The target is a nucleotidyltransferase family protein from Cyanophyceae, or possibly one domain of it.

Target sequence: MTTRSMKPIAKEEVLAQLKALKPELAQRYGVGQIGVFGSVARNEAHEESDIDVVVQMLPDILKRASLKAELEEKFGRDVDVIRYWHGMNQFLKARIDQEAVYA

Starting nanobody, numbered sequentially rather than by an antibody scheme: DVQLVESGGGLVQPGGSLRLSCAASESIVRIFSMAWYRQGPGEQRELVAVISRKGEPVYADSVKGRFTISRDNAKNMVYLLMSNLRPEDTAVYYCNRIYRGPWGQGTQVTVSS

The site is mostly helical. Target I61, L62, A65 and A69 offer nonpolar surface, E70, E72, E73 and the loop residue D78 supply negative charge, and R28 and Y29 lie nearby. The nanobody starts with L47, V50 and V58 against target L62, and F32 against E73. Its R53 and K54 form salt bridges with D78, as R97 and R100 do with E73.

All structures and binding changes here come from a prediction model's assessment of each variant, not from measurement. Every swap is in the nanobody, and each trial builds on the best design so far.

Q: In trial 1, what do S33H and R100I do?

A: The pair scores far below the starting design. Previously, S33 in CDR1 grazed target A69, while R100 in CDR3 paired with target E73 and lay near the like-charged R28. Isoleucine cannot form that salt bridge, and histidine needs more room than serine. The variant has no reliable modelled pose, and either swap could be responsible.

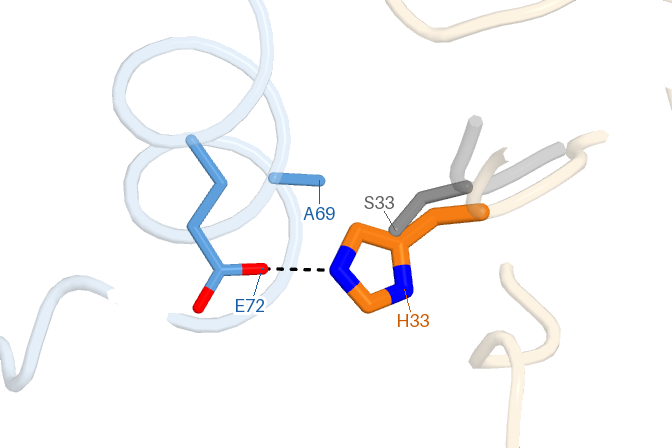
S33H near target A69 and E72, with the old side chain in gray, the new one in orange and target residues in blue. Here and below, any dashes link polar atoms that lie close in one sampled model; the text goes by what most predictions agree on, which may be fewer bonds.

Q: Trial 2 tries Y59F in CDR2. How does it fare?

A: It scores about level with the starting design. Both rings only brush target L62, so the tyrosine hydroxyl seems to contribute little. Y59 stays.

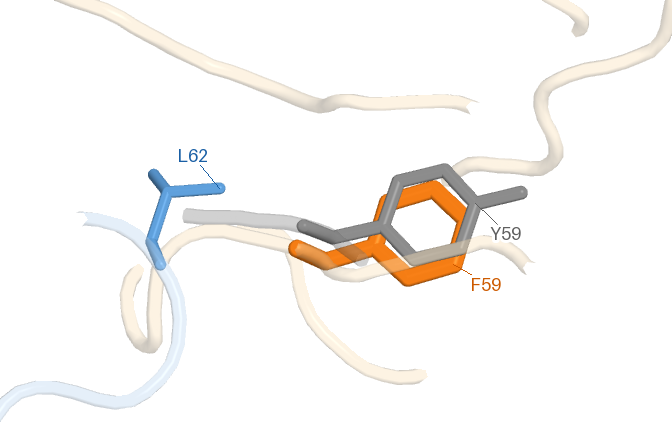
Y59F beside target L62.

Q: What happens when trial 3 combines V58L and Y99F?

A: The calculation strongly disfavors them. V58 in CDR2 sat against target I61, L62 and A65, and Y99 in CDR3 against target R28 and Y29. Both swaps look conservative, one lengthening a nonpolar side chain and the other removing a hydroxyl. Yet the model cannot place the variant with confidence, leaving the cause unresolved.

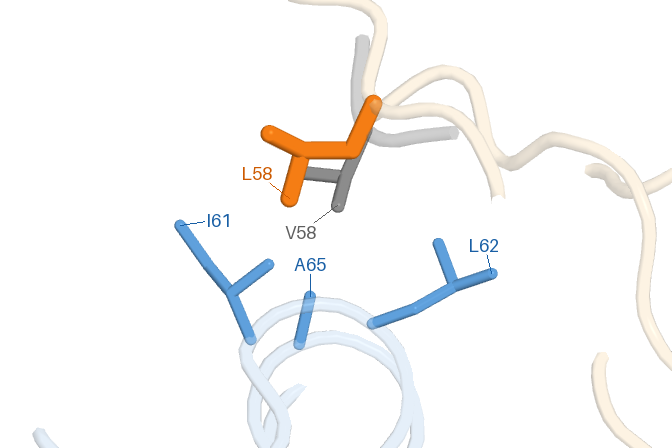
V58L with target I61, L62 and A65.

Q: What comes of S33T in trial 4?

A: Predicted binding is essentially unchanged. Threonine's extra methyl group turns a glancing touch on target A69 into real packing, but the nanobody's K54 loses its salt bridge to target D78. The two effects may cancel, and the swap is not kept.

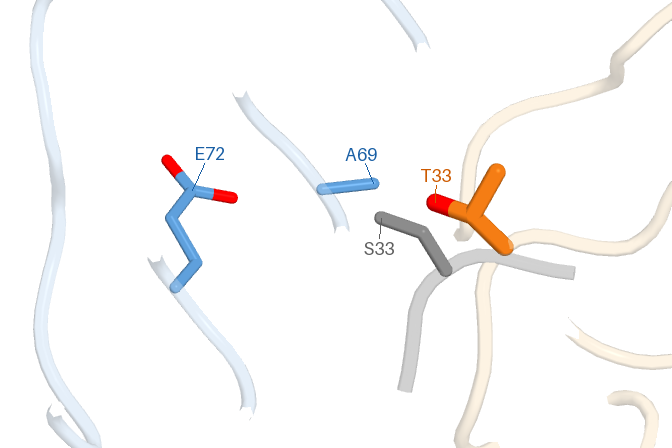
S33T near target A69 and E72.

Q: And S33V, in trial 5?

A: This swap is predicted to diminish binding sharply, and no dependable pose emerges. Valine is about the size of threonine but has no hydroxyl. The comparison suggests that this position beside target A69 prefers a small polar side chain, though no contact establishes why.

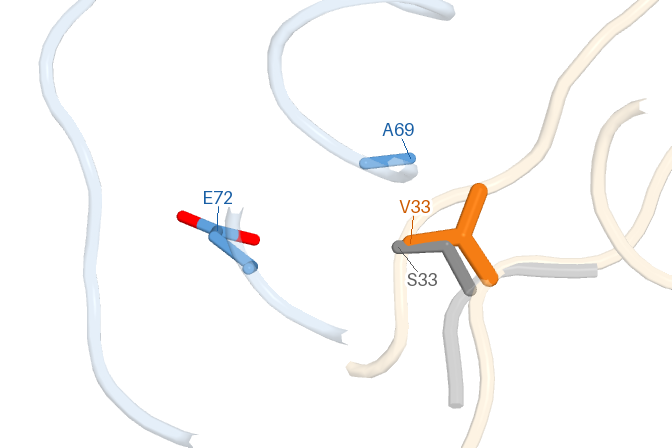
S33V near target A69 and E72.

Q: How does R97K in CDR3 perform in trial 6?

A: It underperforms the starting design in silico. R97 formed a salt bridge with target E73, and lysine retains the charge with a shorter reach and a different shape. The variant's pose is uncertain, so the contacts cannot explain the drop.

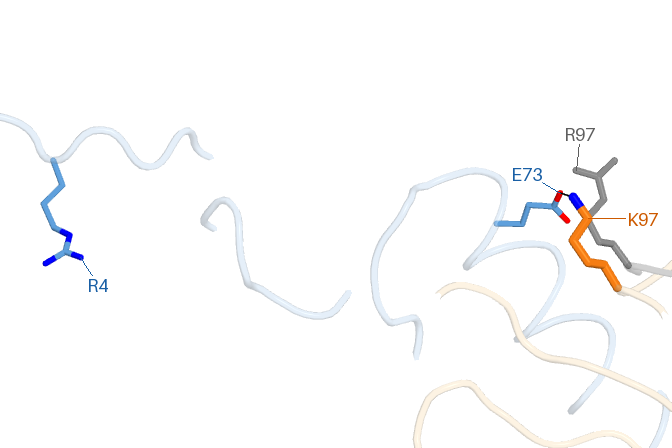
R97K with target R4 and E73.

Q: Trial 7 pairs S33Y with Y99L. What follows?

A: The variant scores far below the starting design. A large ring replaces the serine by target A69, and a branched side chain replaces the ring against target R28 and Y29. Crowding at position 33 is plausible, but with two swaps and no trustworthy pose, that remains a guess.

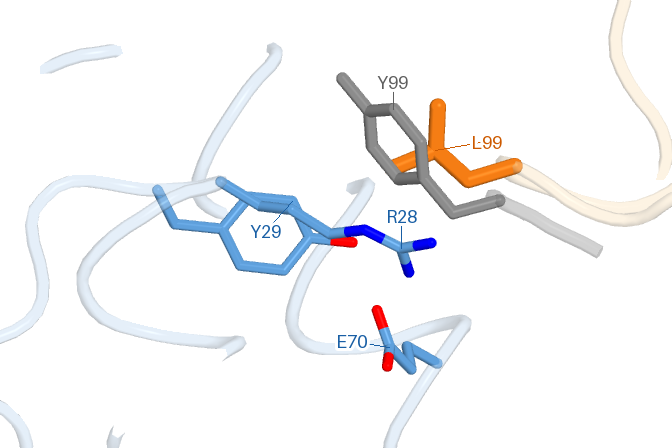
Y99L with target R28, Y29 and E70.

Q: What does S52L in CDR2 do in trial 8?

A: It is predicted to boost binding. Serine made no consistent contact with the target, whereas leucine rests on target A65. Alanine's small side chain leaves nonpolar helix surface accessible, and covering it probably accounts for the gain. S52L is carried forward in the best design so far.

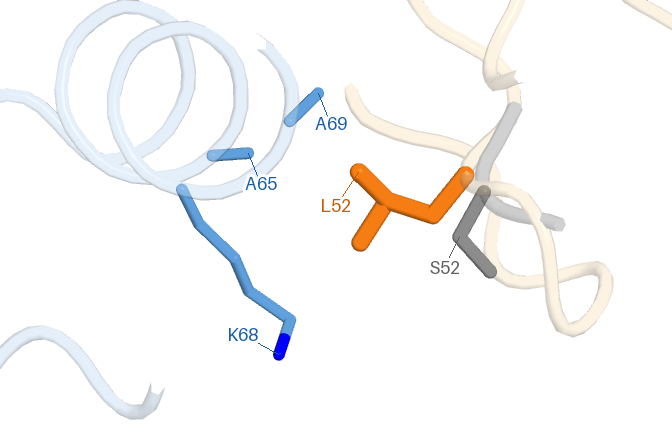
S52L with target A65, K68 and A69.

Q: In trial 9, what is the effect of R97N with R100Y?

A: The pair is heavily disfavored by the calculation relative to the S52L design. Both arginines formed salt bridges with target E73, and both replacements are neutral. Leaving that glutamate without either partner may be costly, although the pose is too uncertain to confirm this or to separate the swaps.

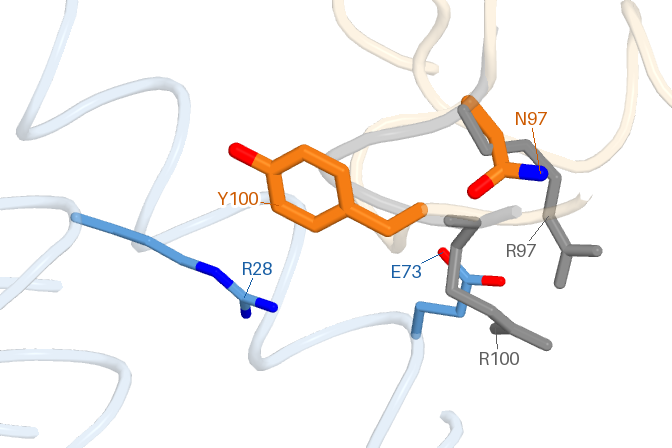
R100Y and R97N near target R28 and E73, with the variant laid onto the earlier design's pose.

Q: How do V58L and R97N fare together in trial 10?

A: They underperform the best design so far by a wide margin in silico, without a settled pose. The swaps alter the side chain on target I61, L62 and A65 and remove a charge partner of target E73. Each has appeared in another poorly scoring pair, but neither has been tested alone.

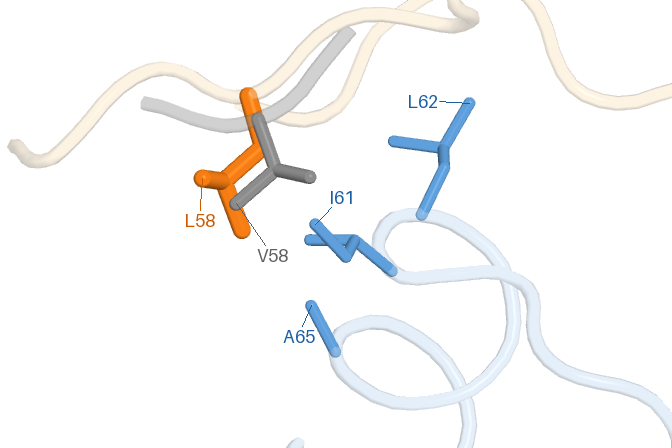
V58L with target I61, L62 and A65.

Q: Trial 11 introduces V58Y and I98Y. What is the result?

A: The variant scores below the best design so far. Y58 meets the same target residues as valine did, so a larger side chain can be accommodated there. In CDR3, I98 lay on target S66, A69 and E70, while Y98 lies on E70 and E73. Trading the small S66 and A69 for a more acidic surface may hurt, though V58Y could also contribute.

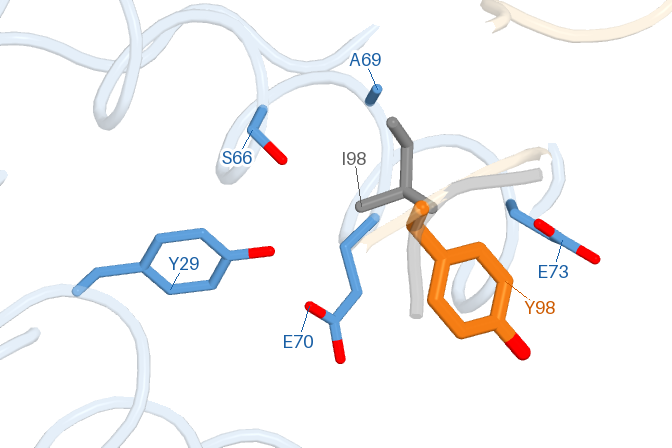
I98Y with target Y29, S66, A69, E70 and E73.

Q: What about Y59S with R97G, in trial 12?

A: The pair scores on a par with the best design so far and is not adopted. S59 skims target L62 as tyrosine did. G97 gives up the salt bridge to target E73, and the nanobody's I98 loses contact with target S66. The R97 bridge thus appears dispensable here, perhaps because R100 remains or because Y59S offsets the loss.

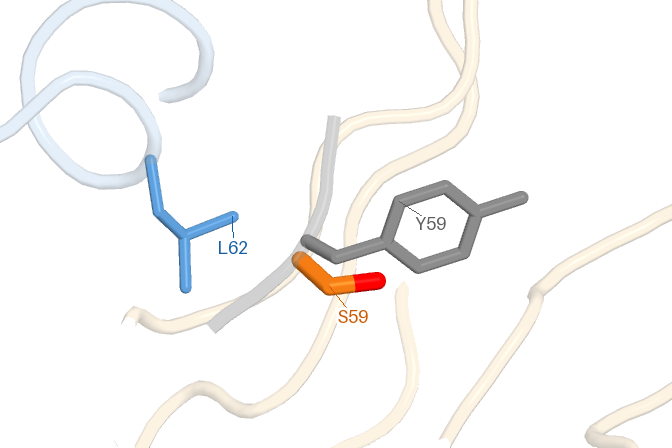
Y59S beside target L62.

Q: What does trial 13 show for F32Y in CDR1?

A: The calculation is indifferent to it. Either ring lies against target E73, and the added hydroxyl brings no evident benefit. F32 stays.

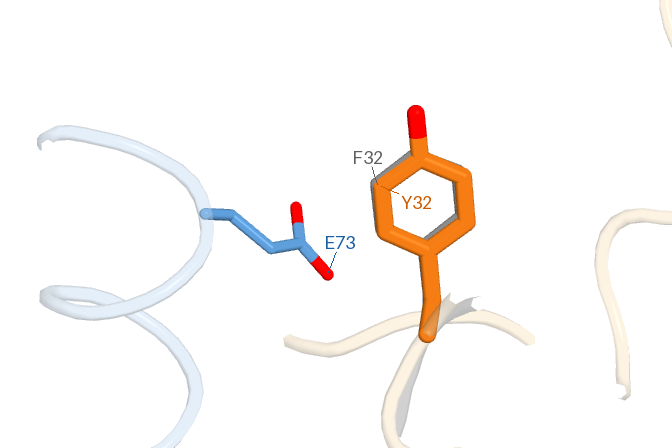
F32Y beside target E73.

Q: How does Y59A fare in trial 14?

A: It outperforms the S52L design in silico and is carried forward. Alanine, like tyrosine, makes only slight contact with target L62, so the direct contact does not explain the gain. Elsewhere, the nanobody's V50 picks up target S66 while I98 lets go of it. Removing the ring may allow the nanobody to settle a little differently.

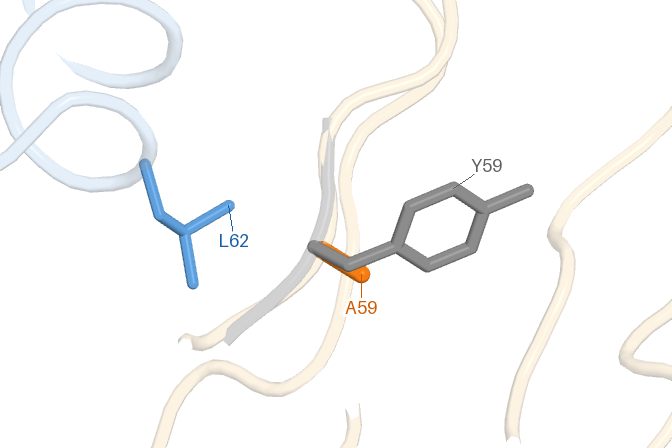
Y59A beside target L62.

Q: Trial 15 brings I98P and Y99G. What do they do?

A: Together they are predicted to boost binding, and both join the best design so far. I98 touched target A69 and E70, whereas P98 sits on S66 and A69. G99 only brushes target R28, Y29 and E70, giving up the packing of the tyrosine ring. Meanwhile, the nanobody's S33 closes on target A69 and R97 gains packing on E73. Proline restricts the backbone and glycine permits unusual bends, so CDR3 may fit the helix better, but neither swap can be credited alone.

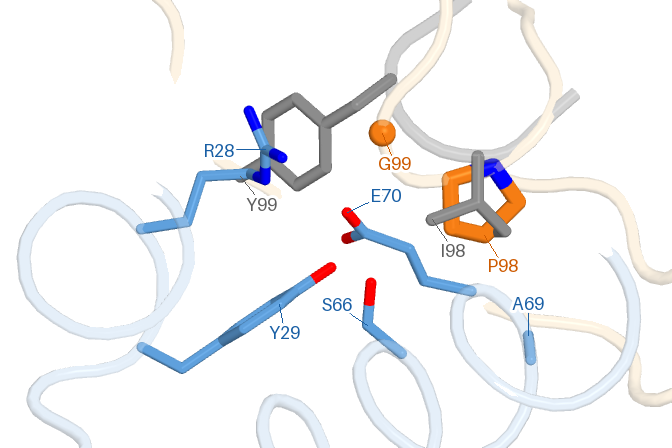
I98P and Y99G with target R28, Y29, S66, A69 and E70.

Q: What is the effect of P98R in trial 16?

A: It scores far below the best design so far, so proline stays. Arginine keeps contact with target A69 but exchanges S66 for E70, without forming a salt bridge. The nanobody's V50 also loses S66, and its R100 comes close to the like-charged target R28. That repulsion and the loss of proline's compact fit probably both matter.

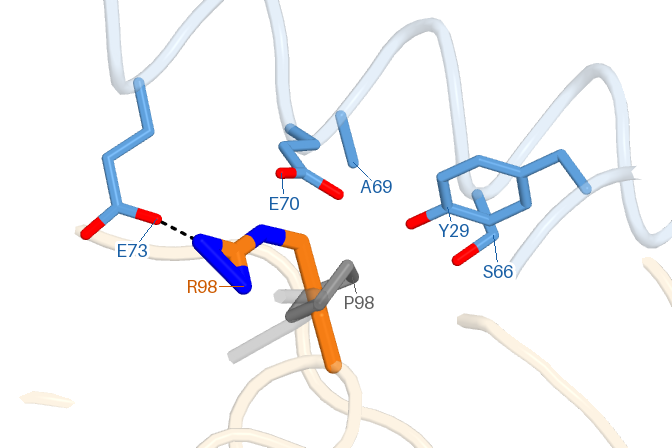
P98R with target Y29, S66, A69, E70 and E73.

The overall best design is that of trial 15, carrying S52L, Y59A, I98P and Y99G. It scores far above the start, and its interface is modelled with confidence.

Final sequence: DVQLVESGGGLVQPGGSLRLSCAASESIVRIFSMAWYRQGPGEQRELVAVILRKGEPVAADSVKGRFTISRDNAKNMVYLLMSNLRPEDTAVYYCNRPGRGPWGQGTQVTVSS

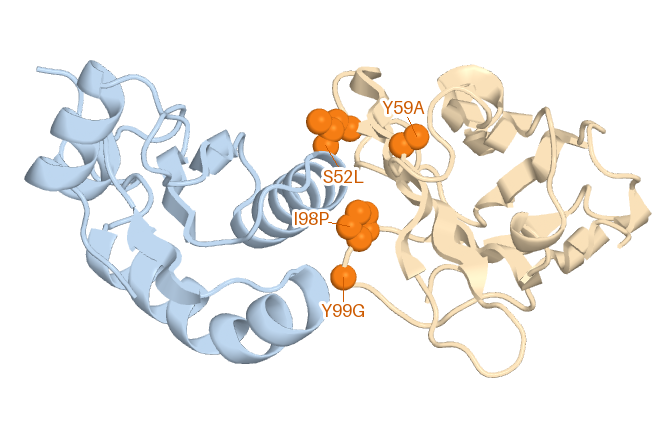
The final complex, with the target in pale blue, the nanobody in pale orange and side chains that differ from the start as orange spheres.

The predictions favor nonpolar side chains along the target's helix: the nanobody's L47, V50 and V58 around target L62, and L52 on A65 and K68. They also favor a compact P98 on target S66 and A69, paired with G99, and alanine at position 59. Position 33 suits serine or threonine, and position 32 accepts phenylalanine or tyrosine.

Positive side chains meet the acidic part of the site, with the nanobody's R53 pairing with target E72 and D78, K54 with D78, and R97 and R100 with E73. The calculations argue against replacing R97 and R100 together, and against valine at 33, lysine at 97 or arginine at 98. Large rings at 33 or 98 and replacements for V58 also look unpromising, though these were tested only alongside other swaps.